Antibody mutations at a helical site on ribonuclease VapC

The site on the bacterial ribonuclease VapC posed a mixed chemical problem: its helices and loops placed acidic, basic and hydrophobic side chains close together, so an antibody had to cover nonpolar surface without leaving buried polar groups unpaired. All structures here were computed, and the effects on binding were predictions that no experiment had tested.

Target sequence: MASFFVDTNVFLRFLTNDDPAKAKRAETLFRDALRGKVKLATSLLVIAEIVWTLESFYKLEKSDIAAKVEKILNTPNLFCPETPLLFMALDLYVHANIDFVDAYNAFHMKEQGLTEILTYDRKHFARIPWVQIGEL

Starting antibody variable domains: VH: EVQLVQSGGDLVQPGGSLRLSCAVSGFTFRDFYYTWVRQAPGRGLEWVSLILLTGDKFYADSVKGRFTISRDNSKNTLYLQMNSLRVEDTAVYYCARQNDYGTSAYSFAYWGQGTLVTVSS VL: DIQMTQSPSALSASVGDRVTITCQASQDVYDYLNWYQQKPGKAPKLLIYDASNLQTGVPSRFSGGGSGTDFTFTISSLQPEDIATYYCHQFVNGNYTFGQGTKVELK

Predicted starting complex, target first:
Amino acid sequence: MASFFVDTNVFLRFLTNDDPAKAKRAETLFRDALRGKVKLATSLLVIAEIVWTLESFYKLEKSDIAAKVEKILNTPNLFCPETPLLFMALDLYVHANIDFVDAYNAFHMKEQGLTEILTYDRKHFARIPWVQIGEL
Amino acid sequence: EVQLVQSGGDLVQPGGSLRLSCAVSGFTFRDFYYTWVRQAPGRGLEWVSLILLTGDKFYADSVKGRFTISRDNSKNTLYLQMNSLRVEDTAVYYCARQNDYGTSAYSFAYWGQGTLVTVSS
Amino acid sequence: DIQMTQSPSALSASVGDRVTITCQASQDVYDYLNWYQQKPGKAPKLLIYDASNLQTGVPSRFSGGGSGTDFTFTISSLQPEDIATYYCHQFVNGNYTFGQGTKVELK
Repeated sequence: MASFFVDTNVFLRFLTNDDPAKAKRAETLFRDALRGKVKLATSLLVIAEIVWTLESFYKLEKSDIAAKVEKILNTPNLFCPETPLLFMALDLYVHANIDFVDAYNAFHMKEQGLTEILTYDRKHFARIPWVQIGEL
Repeated sequence: EVQLVQSGGDLVQPGGSLRLSCAVSGFTFRDFYYTWVRQAPGRGLEWVSLILLTGDKFYADSVKGRFTISRDNSKNTLYLQMNSLRVEDTAVYYCARQNDYGTSAYSFAYWGQGTLVTVSS
Repeated sequence: DIQMTQSPSALSASVGDRVTITCQASQDVYDYLNWYQQKPGKAPKLLIYDASNLQTGVPSRFSGGGSGTDFTFTISSLQPEDIATYYCHQFVNGNYTFGQGTKVELK
């Protein structure tokens, strides 16, 4: 049972240190979670927003982004739904040169036993070996 | 420097089995995708199998159900287990590693030296 | 399977000649096509990735182009060390296939 939901900007201050005072307060929060003093929750939408923001605004390399997000997901007492799929999506994001959301959806559909996708982004999904592109 | 050193090639009878090895050094083995590609004598290149970091495995139709790609991260070694071998599996087998980050996911820039597998009665 | 057809199967050219090899896919492979060079007894060497990108360390006389189903590979001025067999390779939907190869020889 989580005590607090953590929004995207708290993670970003911590990961980028672009506001040292806010970054230090965020670090204390995550250290308290590590020590079991607080239980935190976030959502996969927050994770997706972190990835997009680090790539598009902060211009970080995909491998650096994946390492930072994996650190968040490995934080003790921080709950995020579908953490195993998020780790797999980060791997595909780094290695298949596709958007993180597309990588997540490819694994999400695989978990549901779906192999066919309807999309106008045919090129992106053509890189994903288990995905077949259906007719629209 | 990145090195892929292959072993395990042999002469085998049809229906036999063989395991090829590809020992990897000069980088972190587990951080990349790996493939097997073969070349029959006097013939062109044929893709055989691919393994991703997630452990997902893919095979050419010609080898599906008979060959198994695997990796042992503790030994930095890629394997190809070949079962129910046929004469048409006779080839030089190459292992290869995925290109560097920031390039193409399914281009392969680092290759082993090749090992010959001969299947004949 | 996606069939990859290279043309020509073999060619002879002189040092300094412009050499062009084509590769045709049986269905759309976007720009997910690579070019490899192979010399006798050696492993393949990646030259071009994603149709047109030059691999690090590859001389600028090599280039690639095209998308969809029709691709070209060009050596702008053939050198003696370019004598080899060249392969295109596509990687769409887990269906990875090579062209049959083009052998380039000196006249």

Numbering ran sequentially along each chain, not by an antibody scheme. Antibody residues are labeled heavy-chain or light-chain, and all others belong to the target. Each step mutated the best design so far, called the incumbent.

The first step put tryptophan in place of light-chain Tyr30, aspartate in place of light-chain Tyr32 and alanine in place of light-chain Asn93. All three had touched Ala126, and both tyrosines lay against Lys123. Predicted affinity fell sharply. No reliable binding pose emerged, so contacts could not explain the loss.

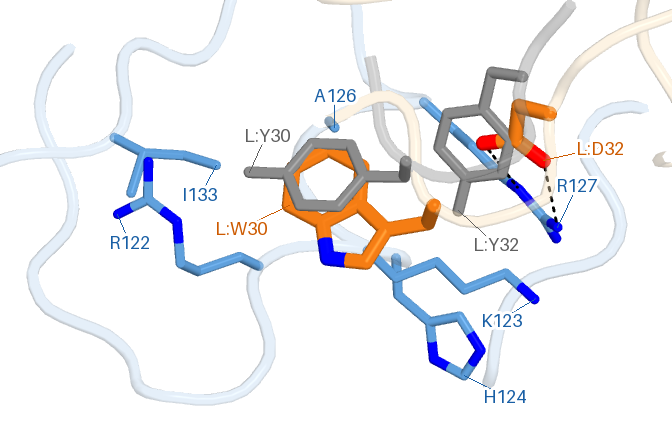
Light-chain Trp30 and Asp32 near Lys123, Ala126 and Arg127, with old side chains gray, new ones orange and target residues blue. The close-ups each come from a single predicted structure, whose polar contacts are dashed; some don't hold up in repeat predictions, and the text doesn't count them.

Next came threonine in place of heavy-chain Leu53, valine in place of heavy-chain Asp56 and asparagine in place of light-chain Tyr32. The leucine had touched Asp91 and His95, the aspartate had formed a salt bridge with Lys110, and the tyrosine had hydrogen-bonded to the Lys123 backbone. This was a much poorer predicted binder. Its placement was uncertain, though shrinking two packing side chains may have contributed.

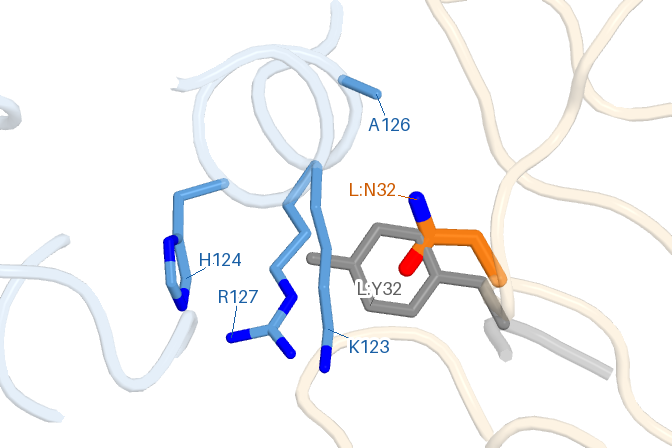
Asparagine in place of light-chain Tyr32, with Lys123, Ala126 and Arg127.

The third step introduced tryptophan in place of heavy-chain Tyr101, a hydrogen-bond partner of His95, and leucine in place of heavy-chain Ala105, which had rested on Ala96. The pair was expected to reduce affinity greatly. Crowding by the larger side chains was plausible, but no dependable structure showed it.

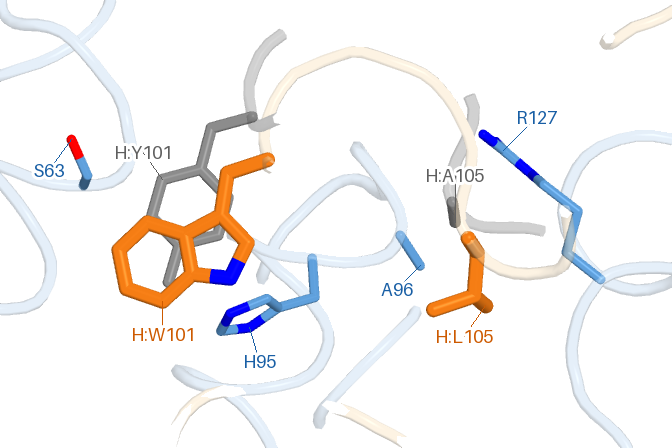
Heavy-chain Trp101 and Leu105, with Ser63, His95, Ala96 and Arg127.

The fourth step tried asparagine in place of both heavy-chain Tyr101 and heavy-chain Ala105, with glutamine in place of light-chain Tyr30, which had covered Arg122, Lys123 and Ala126. Predicted affinity dropped steeply. The complex could not be modeled confidently; the polar amides may have been poor substitutes for nonpolar packing surface.

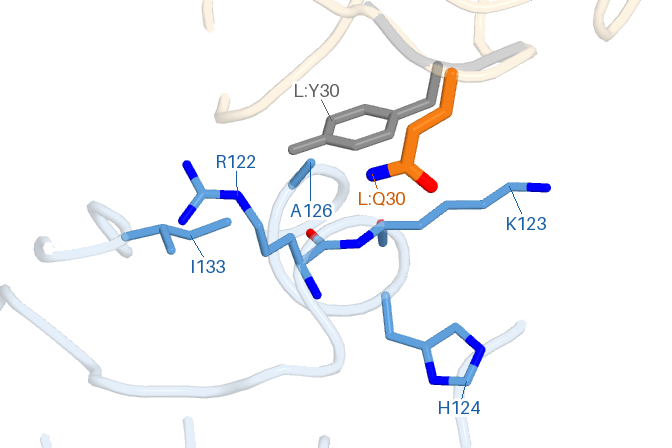
Glutamine in place of light-chain Tyr30, with Arg122, Lys123 and Ala126.

Glutamine in place of heavy-chain Thr54 was then combined with leucine in place of light-chain Phe91 and alanine in place of light-chain Val92. The threonine had contacted Met88 and Phe107, while the other two only grazed Ala126. The result was a far poorer predicted binder, with no pose firm enough to suggest why.

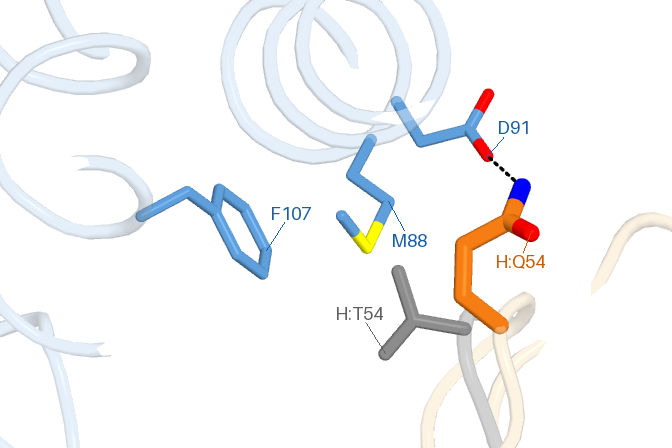
Glutamine in place of heavy-chain Thr54, with Met88, Asp91 and Phe107.

The sixth step put tryptophan in place of heavy-chain Tyr33, which had leaned on His95, and leucine in place of light-chain Tyr32, which had spanned Lys123, Ala126 and Arg127. Predicted affinity fell, and the starting design remained the incumbent. The new contacts were unresolved, but leucine's inability to replace the tyrosine's hydrogen bond was one possible cost.

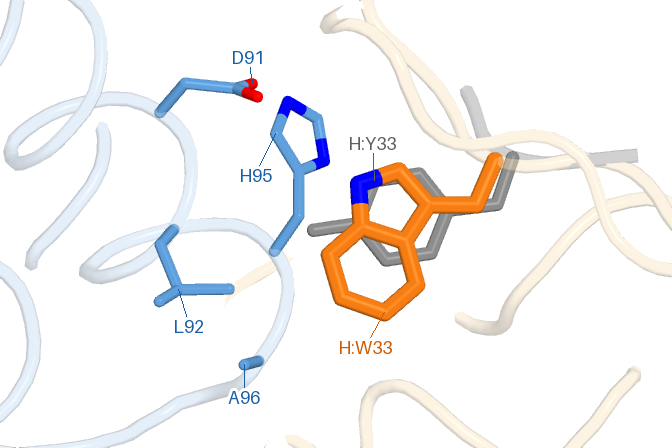
Tryptophan in place of heavy-chain Tyr33, with Asp91, Leu92, His95 and Ala96.

Tryptophan in place of heavy-chain Tyr33 returned in the seventh step, alongside tyrosine in place of heavy-chain Thr54 and glutamate in place of heavy-chain Gln98. The old tyrosine and glutamine had both engaged His95, the latter through the histidine's backbone, and the threonine had met Met88 and Phe107. Predicted affinity rose sharply, and all three mutations were carried forward.

Heavy-chain Trp33 hydrogen-bonded to Asp91 and covered Asp91, Leu92, His95 and Ala96. Heavy-chain Tyr54 lay against Phe87, Met88 and Asp91 and hydrogen-bonded to Glu70. Heavy-chain Glu98 hydrogen-bonded to His95, while heavy-chain Tyr101 lost its own bond to that residue. The large rings probably suited this helix because each could both bury surface and donate a hydrogen bond to an acid, although no mutation could be credited alone.

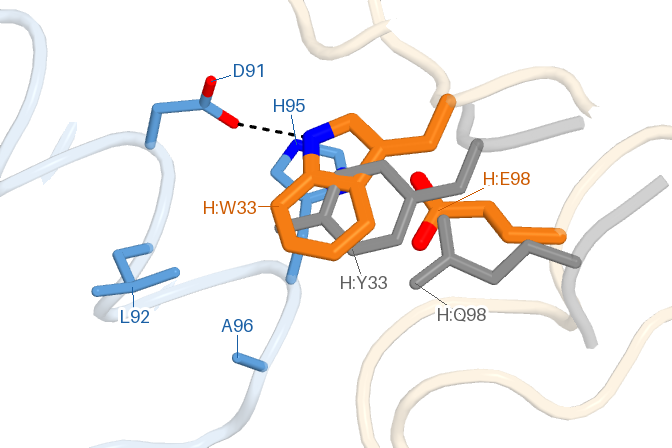
Heavy-chain Trp33 and Glu98, with Asp91, Leu92, His95 and Ala96.

The eighth step used glutamine in place of heavy-chain Leu53, valine in place of light-chain Tyr30 and serine in place of light-chain Asp31. The leucine had touched Asp91 and His95, the tyrosine had covered Arg122, Lys123 and Ala126, and the aspartate had paired with Lys123. Together, the mutations were expected to reduce affinity. Glutamine traded packing for a hydrogen bond to His95, valine reached only Lys123, and serine had no lasting partner. The lost salt bridge and packing apparently outweighed the new hydrogen bonds.

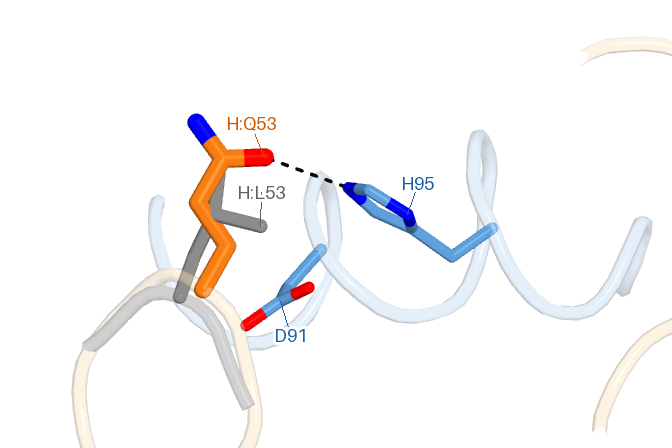
Glutamine in place of heavy-chain Leu53, with Asp91 and His95.

The ninth step combined glycine in place of heavy-chain Leu53, phenylalanine in place of heavy-chain Tyr101 and arginine in place of light-chain Tyr32. The first two positions had bordered His95, and the third Lys123, Ala126 and Arg127. A much poorer predicted binder resulted. Glycine kept only its backbone bond to Asp91, phenylalanine lost contact with Val94, and arginine brought positive charge close to Lys123 and Arg127. Repulsion probably compounded the thinner packing.

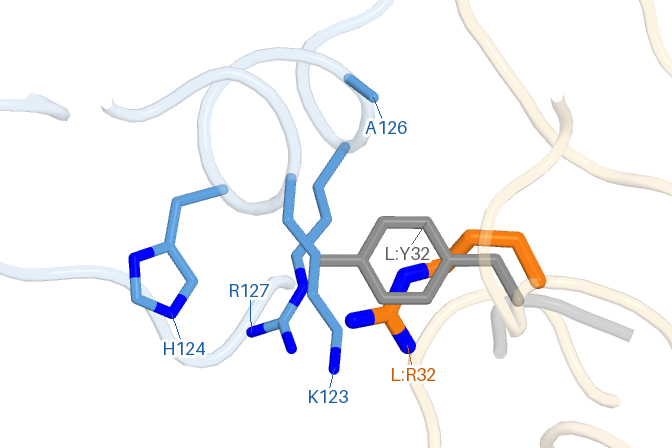
Arginine in place of light-chain Tyr32, with Lys123, Ala126 and Arg127.

The tenth step restored threonine in place of heavy-chain Tyr54, the partner of Glu70 and Phe87, and added glutamate in place of heavy-chain Gly102, which had no stable contact. There was a large fall in predicted affinity. Threonine regained Phe107 but lost Glu70 and Phe87, while glutamate hydrogen-bonded to Ser63 near the like-charged Glu61. Either the missing ring or that repulsion could have contributed.

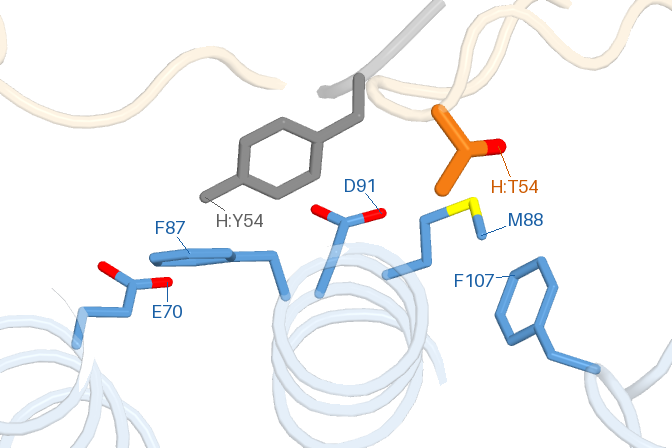
Threonine in place of heavy-chain Tyr54, with Glu70, Phe87, Met88 and Phe107.

Valine in place of heavy-chain Leu53 followed, with glycine in place of heavy-chain Tyr54 and valine in place of light-chain Phe91. Both heavy-chain residues had pressed against Asp91, whereas the phenylalanine merely brushed Ala126. The variant was a poorer predicted binder than the incumbent. Heavy-chain Val53 preserved the leucine's contacts and light-chain Val91 made no persistent ones, while glycine offered just a backbone bond to Asp91. Removal of the tyrosine ring seemed the likeliest cause.

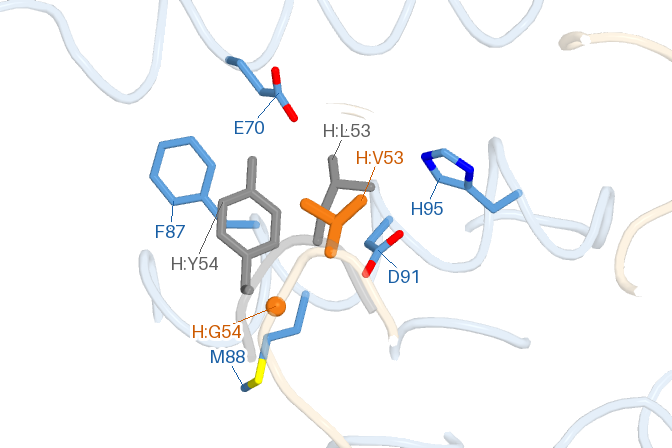
Heavy-chain Val53 and Gly54, with Glu70, Phe87, Met88, Asp91 and His95.

The twelfth step brought glutamate in place of heavy-chain Gly102, glycine in place of heavy-chain Thr103 and phenylalanine in place of light-chain Tyr96. Of the old residues, only the tyrosine had kept even a marginal contact, with Pro129. This set was expected to enhance affinity, and the variant became the incumbent.

Though still near Glu61, heavy-chain Glu102 now hydrogen-bonded to the backbones of Lys62 and Ser63 as well as the Ser63 side chain. The backbone of heavy-chain Gly103 bonded to Val94 and Arg127, and those of heavy-chain Ser104 and heavy-chain Ala105 to the His95 backbone. Light-chain Phe96 had no consistent partner. Glycine's flexibility may have let the loop settle against the target, which would help explain why the same glutamate had fared differently before.

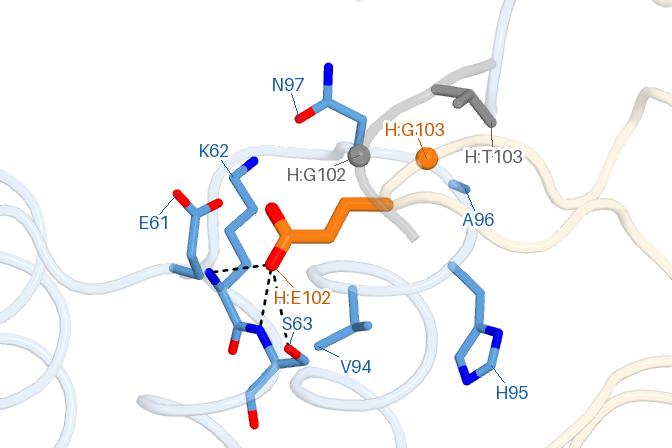
Heavy-chain Glu102 and Gly103, with Glu61, Lys62, Ser63, Val94 and His95.

The thirteenth step put histidine in place of heavy-chain Ser104, glutamate in place of light-chain Tyr32 and leucine in place of light-chain Asn93. The old residues had hydrogen-bonded to the backbones of His95, Lys123 and Val131, respectively. Predicted affinity declined. Histidine kept the backbone bond, glutamate formed a salt bridge with Arg127 but left Lys123 and Ala126, and leucine exchanged the Val131 bond for contact with Ile133. Complementary charge and new nonpolar contact apparently did not repay those losses.

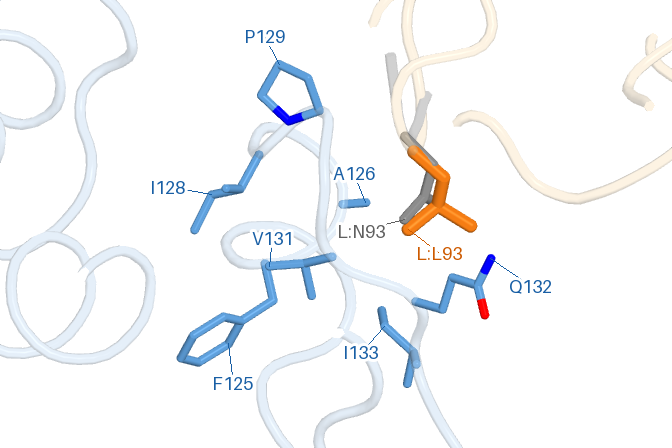
Leucine in place of light-chain Asn93, with Ala126, Val131 and Ile133.

The fourteenth step introduced valine in place of both heavy-chain Leu53, the neighbor of Asp91 and His95, and heavy-chain Asp56, the salt-bridge partner of Lys110. This gave a better predicted binder, and both mutations were kept. Heavy-chain Val53 retained the earlier contacts, while heavy-chain Val56 settled against Met88 and Phe107. Covering that hydrophobic patch may have been worth more than the salt bridge, although neither mutation was tested alone and heavy-chain Val56 had also appeared in the discarded second variant.

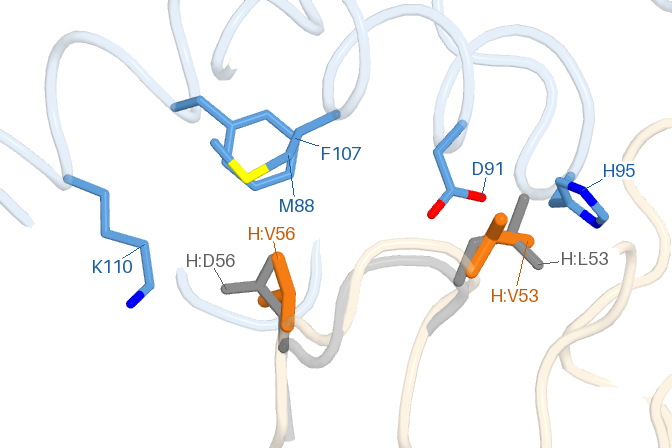
Heavy-chain Val53 and Val56, with Met88, Asp91, His95, Phe107 and Lys110.

That design was the best overall and a far better predicted binder than the start. It carried heavy-chain Trp33, Val53, Tyr54, Val56, Glu98, Glu102 and Gly103, with the light chain unchanged.

Final sequence: VH: EVQLVQSGGDLVQPGGSLRLSCAVSGFTFRDFWYTWVRQAPGRGLEWVSLILVYGVKFYADSVKGRFTISRDNSKNTLYLQMNSLRVEDTAVYYCARENDYEGSAYSFAYWGQGTLVTVSS VL: DIQMTQSPSALSASVGDRVTITCQASQDVYDYLNWYQQKPGKAPKLLIYDASNLQTGVPSRFSGGGSGTDFTFTISSLQPEDIATYYCHQFVNGNFTFGQGTKVELK

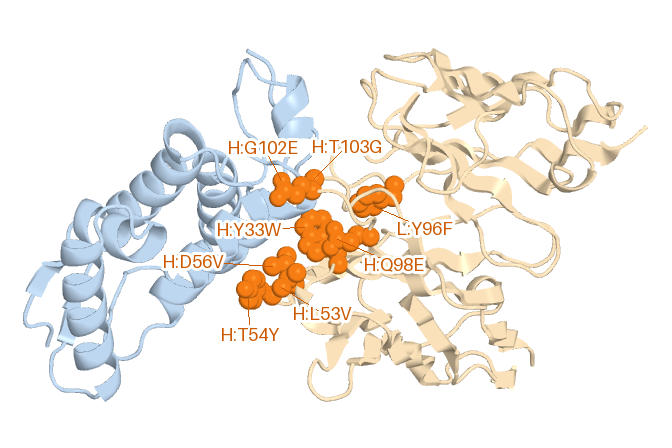
The whole final complex, with the target pale blue, the antibody pale orange and side chains differing from the start as orange spheres.

Overall, the predictions favored aromatic hydrogen-bond donors at heavy-chain positions 33 and 54, facing the helix from Phe87 to Ala96, and compact hydrophobic residues at heavy-chain positions 53 and 56. They also favored heavy-chain Glu98 beside His95, and heavy-chain Glu102 paired with heavy-chain Gly103 in a loop rich in backbone hydrogen bonds. Around Lys123 to Arg127, they supported keeping the rings of light-chain Tyr30 and Tyr32, the charge of light-chain Asp31 and the backbone-binding amide of light-chain Asn93. With the caveat that mutations always came in groups, they argued against shrinking heavy-chain Tyr54, replacing either of those light-chain tyrosines, or bringing positive charge near Lys123 and Arg127.